Researcher: The target is uS15, a protein of the small ribosomal subunit in Synechococcus elongatus. Its site is a mostly helical surface with adjoining loops, and the binder is a 94-residue minibinder.

Target sequence: MSLTQARKQEIFEAYQIHPTDTGSADVQVAVLSERISRLSQHLQQNKKDFASRTGLLRLIGQRKRLLAYILKQDRDRYKALIERLGIRG

Starting binder: RARRYFRGMSSRLGRLMAELADIIDEQAEKVSDDDSELAAKVLKSMLETAAEASEGAHELFLAVVENALEFARDLGARDAIRGTRRIRRRARRL

Structure prediction before any mutation:
């Protein structure tokens, strides 16, 4: 499930920590989270869509990899991000 | 142990499917978070699709193996990576 440009911009503004830093990792996790949610909802209505299941798995894996990166850099940043996004990790 | 999991299946492909299902379950139990549970559910759903296929079950299973391997790599799950690569090698020889 792709996101509109307007929605991407909203997420970008909400999760960017500093204009000059790597807040893009937090933004990427937030974008992935939105896509996972939309694709999960799609699959509840389209249970036989094998290609979308492949896509969902890839998004989940990408998010977990980025979250692992953030955790290694800053545990408090990780905790704040998963709480804000409602991720049990 | 894969033979025990899919006891009614006699095919070599069926045994490999059972082995992959075991790896998926074991990894999900080890991590035990929402994402790992969701990923396991998705992977097992894909595996069931391959197991129920009237045509192309081998090709579908190879696709499931590649997805499981990609996910295991994203997790850095060394045991799951090793086990899944072993299954992929055996599946390619069928």
């Amino acid at each position: 499930m792709s996101l509109t440009q307007a929605r991407k911009q909203e997420i970008f503004e909400a999760y960017q920590i500093h204009p000059t830093d790597t807040g893009s990792a937090d933004v990427q996790v937030a974008v992935l989270s939105e896509r996972i949610s939309r694709l999960s909802q799609h699959l509840q209505q389209n249970k036989k869509d094998f290609a979308s299941r492949t896509g969902l798995l890839r998004l989940i894996g990408q998010r977990k990899r980025l979250l692992a990166y953030i955790l290694k850099q800053d545990r408090d940043r990780y905790k704040a991000l998963i709480e804000r996004l409602g991720i049990r990790g | 142990r894969a033979r025990r999991y899919f006891r009614g299946m006699s095919s070599r492909l069926g045994r490999l499917m059972a082995e992959l299902a075991d790896i998926i379950d074991e990894q999900a139990e080890k991590v035990s978070d929402d994402d790992s549970e969701l990923a396991a559910k998705v992977l097992k759903s894909m595996l069931e699709t391959a197991a129920e296929a009237s045509e192309g079950a081998h090709e579908l299973f190879l696709a499931v193996v590649e997805n499981a391997l990609e996910f295991a790599r994203d997790l850095g799950a060394r045991d799951a990576i090793r086990g899944t690569r072993r299954i992929r090698r055996r599946a390619r020889r069928l």

Modeller: The target site combines hydrophobic Phe50, Leu56, Leu57 and Ile60 with basic Arg53, Arg63, Lys64, Arg65 and Arg88. The binder faces it mainly with helices 2 and 3. Every structure and binding effect here comes from computation, not experiment.

Researcher: Does Asp34Glu, in binder helix 2, reduce binding to the target?

Modeller: No, it increases predicted binding, and this mutant becomes the working design. Asp34 lies against target Arg88 and forms a salt bridge with it. Glu34 pairs with target Arg63 instead, rests against Ile87 and Arg88, and hydrogen-bonds to the Arg88 backbone. The extra methylene probably supplies the reach for this arrangement.

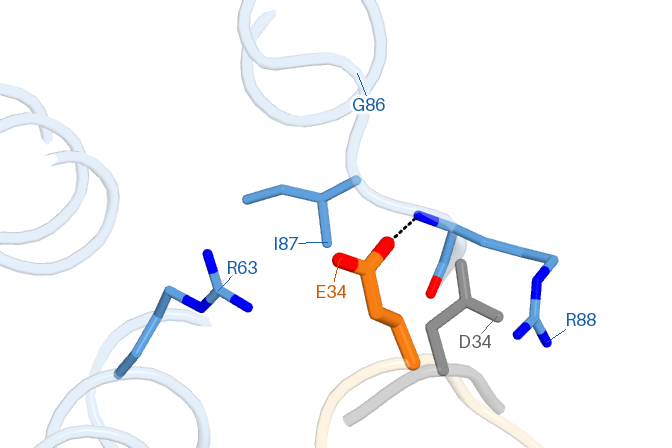
Asp34Glu near target Arg63, Ile87 and Arg88, with the old side chain gray, the new one orange and target residues blue. Only one of the repeated predictions is pictured each time, with dashes for its possible hydrogen bonds; only those that persist from model to model count as bonds in the text.

Researcher: My colleague thinks Glu70Gln, in helix 3, binds more poorly than the working design. Is that true?

Modeller: No, predicted binding is comparable, so Glu70 stays. Its salt bridge to target Arg58 gives way to a faint contact, suggesting that this charge pair contributes little.

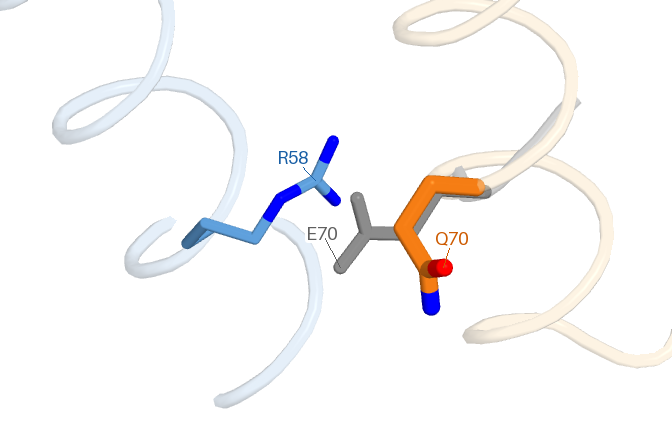
Glu70Gln beside target Arg58.

Researcher: Any binding benefit from Ala39Leu, in helix 2?

Modeller: No predicted benefit, and no harm. Alanine only grazes target Leu57 and Ile60, while leucine nestles against both. Losses elsewhere, including binder Asp33's salt bridge to target Lys64, may cancel the added packing. Ala39 stays.

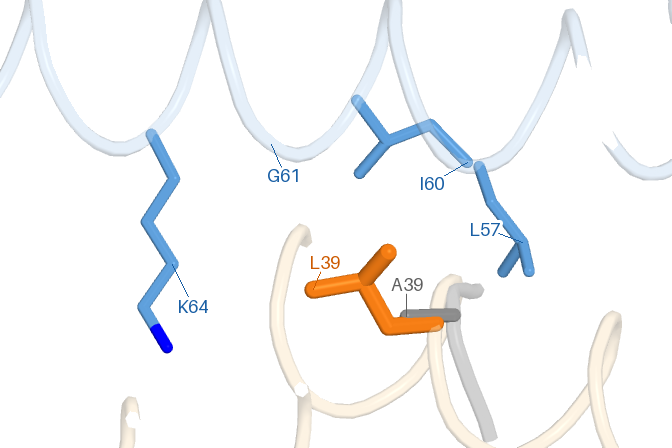
Ala39Leu with target Leu57, Ile60, Gly61 and Lys64.

Researcher: Does Met46Val, also in helix 2, reduce how well the binder holds on?

Modeller: Yes, the predicted hold is greatly reduced, so Met46 stays. Methionine lies against target Phe50 and Arg53. The mutant cannot be placed reliably on the target, so I can only infer that short, beta-branched valine fills that space poorly.

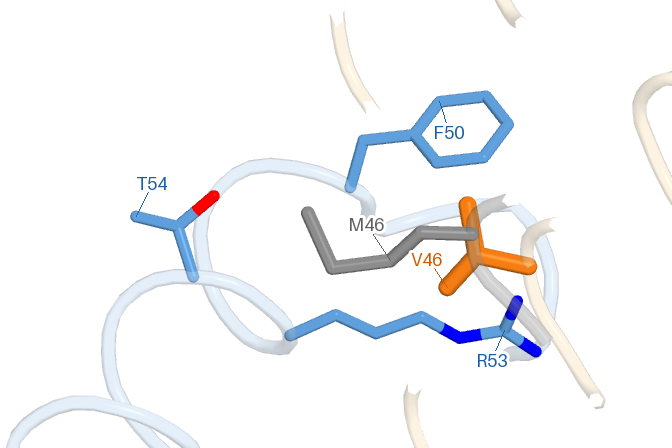
Met46Val with target Phe50, Arg53 and Thr54.

Researcher: What does Glu34Asp, together with Ala57Ile, Leu60Asp and Asn67Val in helix 3, do to affinity?

Modeller: It lowers predicted affinity sharply, and none is kept. Binder residue 34 retains only a trace of contact with target Arg88, and Asp60 loses leucine's contact with target Phe50. Val67 meets target Thr54 and Leu57 but lacks asparagine's hydrogen bond to Thr54. Binder residue 57 makes no lasting contact either way. The blame cannot be assigned to one change.

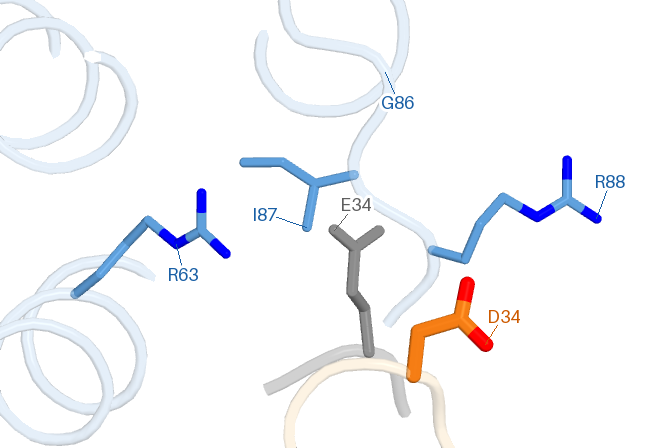
Glu34Asp with target Arg63, Ile87 and Arg88.

Researcher: Does Asn67Leu alone make the binder stickier?

Modeller: No, it is predicted to be less sticky, so Asn67 stays. Leucine touches target Thr54 and Leu57 but cannot hydrogen-bond to Thr54, and binder Ala63 loses contact with target Phe50. The threonine seems to prefer a polar partner here.

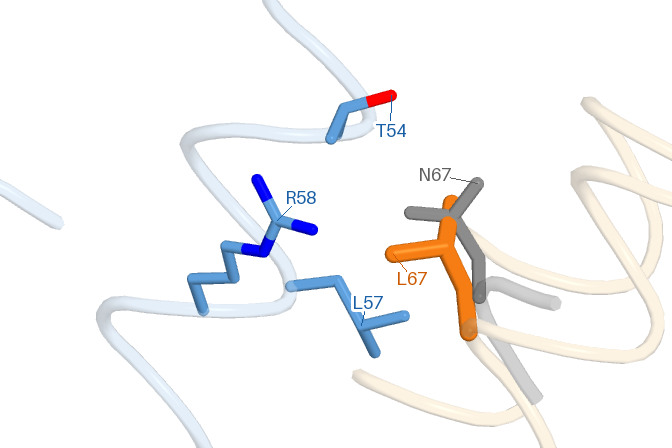
Asn67Leu with target Thr54, Leu57 and Arg58.

Researcher: Does Leu38Glu, in helix 2, reduce binding?

Modeller: Yes, predicted binding falls steeply, and Leu38 stays. Both side chains sit against target Ile60, so the contacts alone don't explain it. A likely cost is stripping water from a carboxylate to place it on a hydrophobic surface.

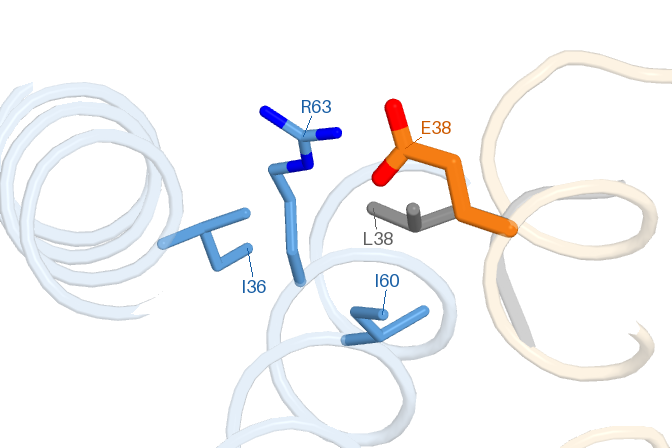
Leu38Glu with target Ile36, Ile60 and Arg63.

Researcher: Does the Glu34Ile mutant bind more poorly, as my colleague suspects?

Modeller: Yes, far more poorly in the prediction, so Glu34 stays. Isoleucine keeps contact with target Ile87 but gives up the Arg63 salt bridge and the hydrogen bonds to Arg88. Binder Glu37 also loses its pairing with that arginine. Hydrophobic contact apparently cannot replace this polar network.

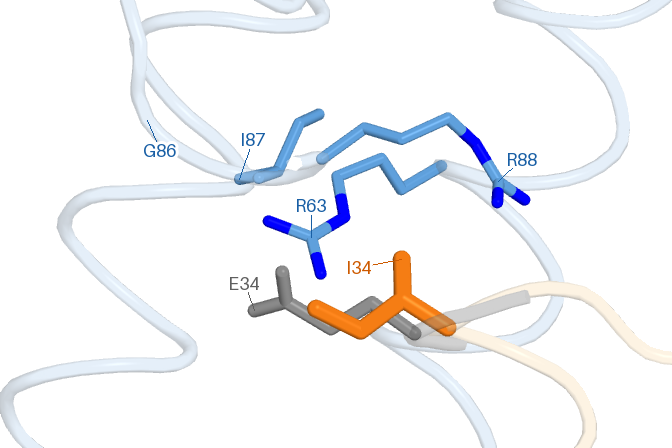
Glu34Ile with target Arg63, Ile87 and Arg88.

Researcher: Any benefit from Val42Ser, in helix 2?

Modeller: Yes, a predicted benefit, and Ser42 enters the working design. Valine touches target Arg53 and Leu56, whereas serine touches only Arg53. Binder Ser45 and Thr49 also lose hydrogen bonds to Arg53, and Asp33 its salt bridge to target Lys64. These losses leave the gain unexplained.

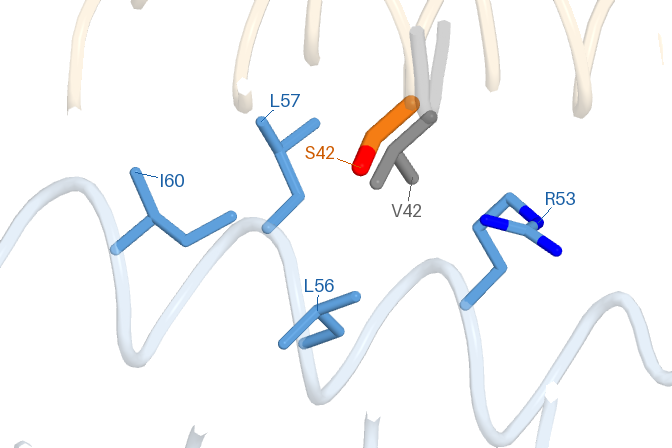
Val42Ser with target Arg53, Leu56, Leu57 and Ile60.

Researcher: Do Ala40Leu, Ser42Val and Met46Gln in helix 2, with Phe71Val in helix 3, loosen the binder's hold?

Modeller: No, the modelled hold becomes firmer, and all four are carried forward. Gln46 keeps methionine's contacts with target Phe50 and Arg53 while hydrogen-bonding to Thr54 and the Phe50 backbone. The restored Val42 meets target Arg53, Leu56 and Leu57. Binder residue 40 still has no stable contact, and Val71 just brushes target Leu57, where Phe71 had no steady partner.

Elsewhere, binder Asp33, Ser45 and Asn67 regain polar links to target Lys64, Arg53 and Thr54, respectively. Glutamine's amide is a plausible contributor, but this mutant isolates no single change.

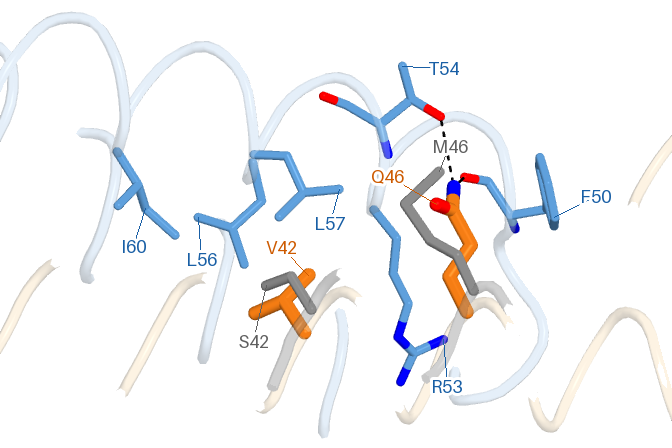
Met46Gln and Ser42Val with target Phe50, Arg53, Thr54, Leu56 and Leu57.

Researcher: What does Gln46Ile do to affinity?

Modeller: It lowers computed affinity, so Gln46 stays. Isoleucine still lies against target Phe50 and Arg53, but glutamine's hydrogen bonds vanish, as does binder Asn67's to target Thr54. Taken with valine's result, this suggests the position suits a long side chain without beta branching.

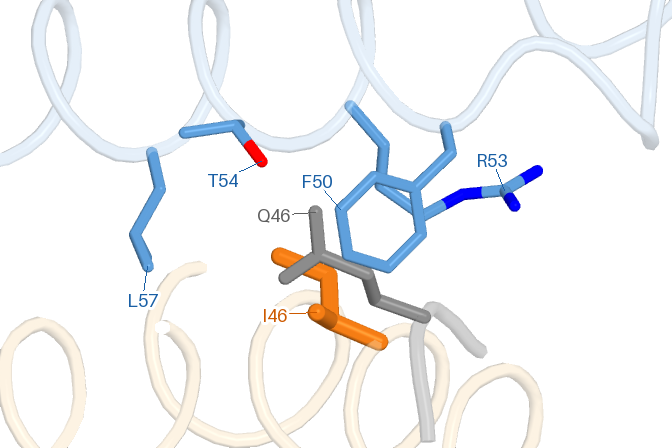
Gln46Ile with target Phe50, Arg53, Thr54 and Leu57.

Researcher: Does the loop change Ser32Asp, combined with Glu34Asp, Gln46Lys and Asn67Ala, make the binder stickier?

Modeller: No, less sticky by prediction, and none is kept. Asp32 preserves serine's backbone hydrogen bond to target Arg88, and Lys46 reproduces glutamine's contacts. Asp34 pairs with target Arg88 but lets go of Arg63 and Ile87. Ala67 loses the hydrogen bond to target Thr54 and scarcely reaches Leu57. Those losses may matter, as may lysine's charge near target Arg53, but their effects can't be separated.

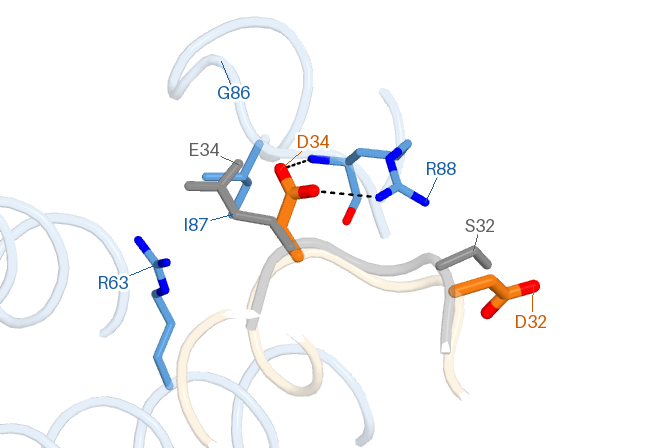
Glu34Asp and Ser32Asp with target Arg63, Ile87 and Arg88.

Researcher: Does Leu60Asn, in helix 3, reduce binding?

Modeller: No, predicted binding holds, and the working design keeps Leu60. Both side chains rest against target Phe50, so this contact apparently tolerates a neutral polar residue of similar size.

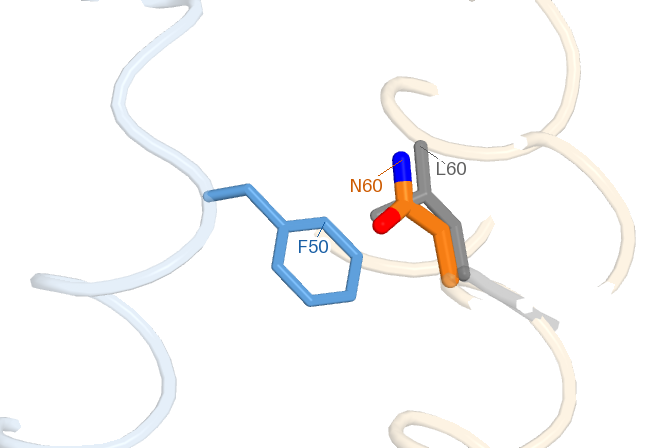
Leu60Asn beside target Phe50.

Researcher: My colleague expects poorer binding from Asp35Ile, Leu38Phe, Ser45Asp and Gln46Ala together, all in helix 2. Do you agree?

Modeller: Yes, predicted binding is much poorer, and none is kept. In the working design, Asp35 pairs with target Arg63, Leu38 covers target Ile60, Ser45 hydrogen-bonds to target Arg53, and Gln46 to target Phe50 and Thr54. The mutant has no trustworthy bound structure to compare. Lost polar bonds and crowding by phenylalanine are possible causes.

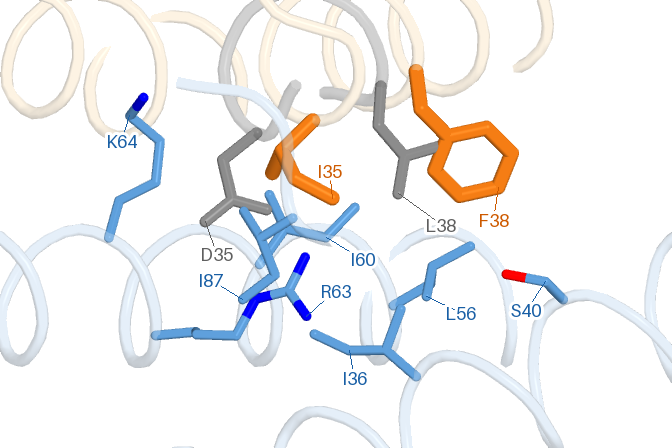
Asp35Ile and Leu38Phe with target Leu56, Ile60, Arg63 and Lys64.

Researcher: Any benefit from Glu70Gln in the current working design?

Modeller: Neither benefit nor harm is predicted, so Glu70 stays. Here glutamate has no persistent target contact, and glutamine only skims target Arg65. Binder Asp35 gains a hydrogen bond to the backbone of target Lys64, with no evident payoff.

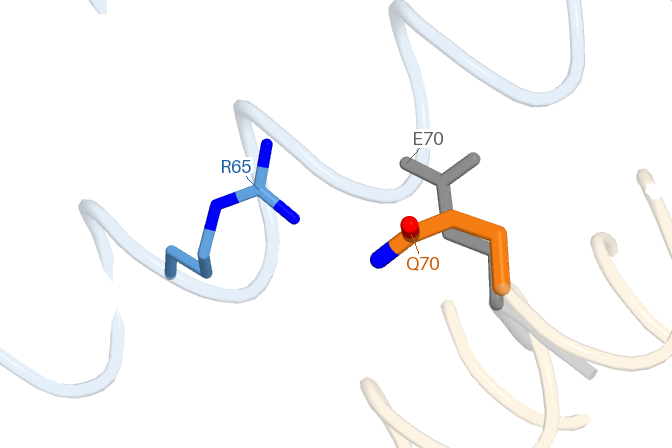
Glu70Gln beside target Arg65.

Researcher: Does Leu43Ala, in helix 2, weaken the binder's hold?

Modeller: Yes, the predicted hold is reduced, and Leu43 stays. Leucine presses against target Leu57, which alanine hardly reaches, so the cost probably reflects lost hydrophobic packing.

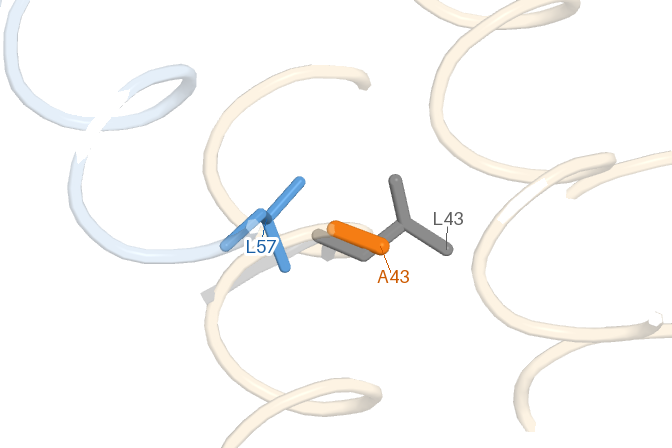
Leu43Ala beside target Leu57.

Researcher: Which design is best overall?

Modeller: The working design carrying Asp34Glu, Ala40Leu, Met46Gln and Phe71Val. It is predicted to bind far better than the start, with a confidently modelled interface.

Final binder: RARRYFRGMSSRLGRLMAELADIIDEQAEKVSDEDSELALKVLKSQLETAAEASEGAHELFLAVVENALEVARDLGARDAIRGTRRIRRRARRL

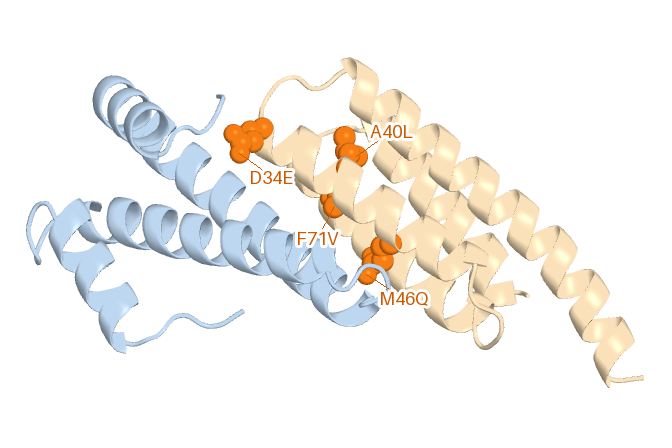
The whole final complex, with the target pale blue, the binder pale orange and side chains that differ from the start as orange spheres.

Researcher: What does this target want from a binder?

Modeller: The predictions favor an interface carried mainly by binder helix 2. Acidic residues face the basic patch, especially Glu34, which reaches target Arg63 and the Arg88 backbone. Hydrophobic Leu38 and Leu43 cover target Ile60 and Leu57. Gln46, supported by Asn67 on helix 3, offers hydrogen bonds around target Thr54.

There is latitude at binder positions 39, 60 and 70, and both serine and valine appear at 42 in improved designs. The predictions argue against shortening Glu34 or making it hydrophobic, putting an acid at 38, trimming Leu43, placing beta-branched residues at 46, or trading Asn67's amide for leucine.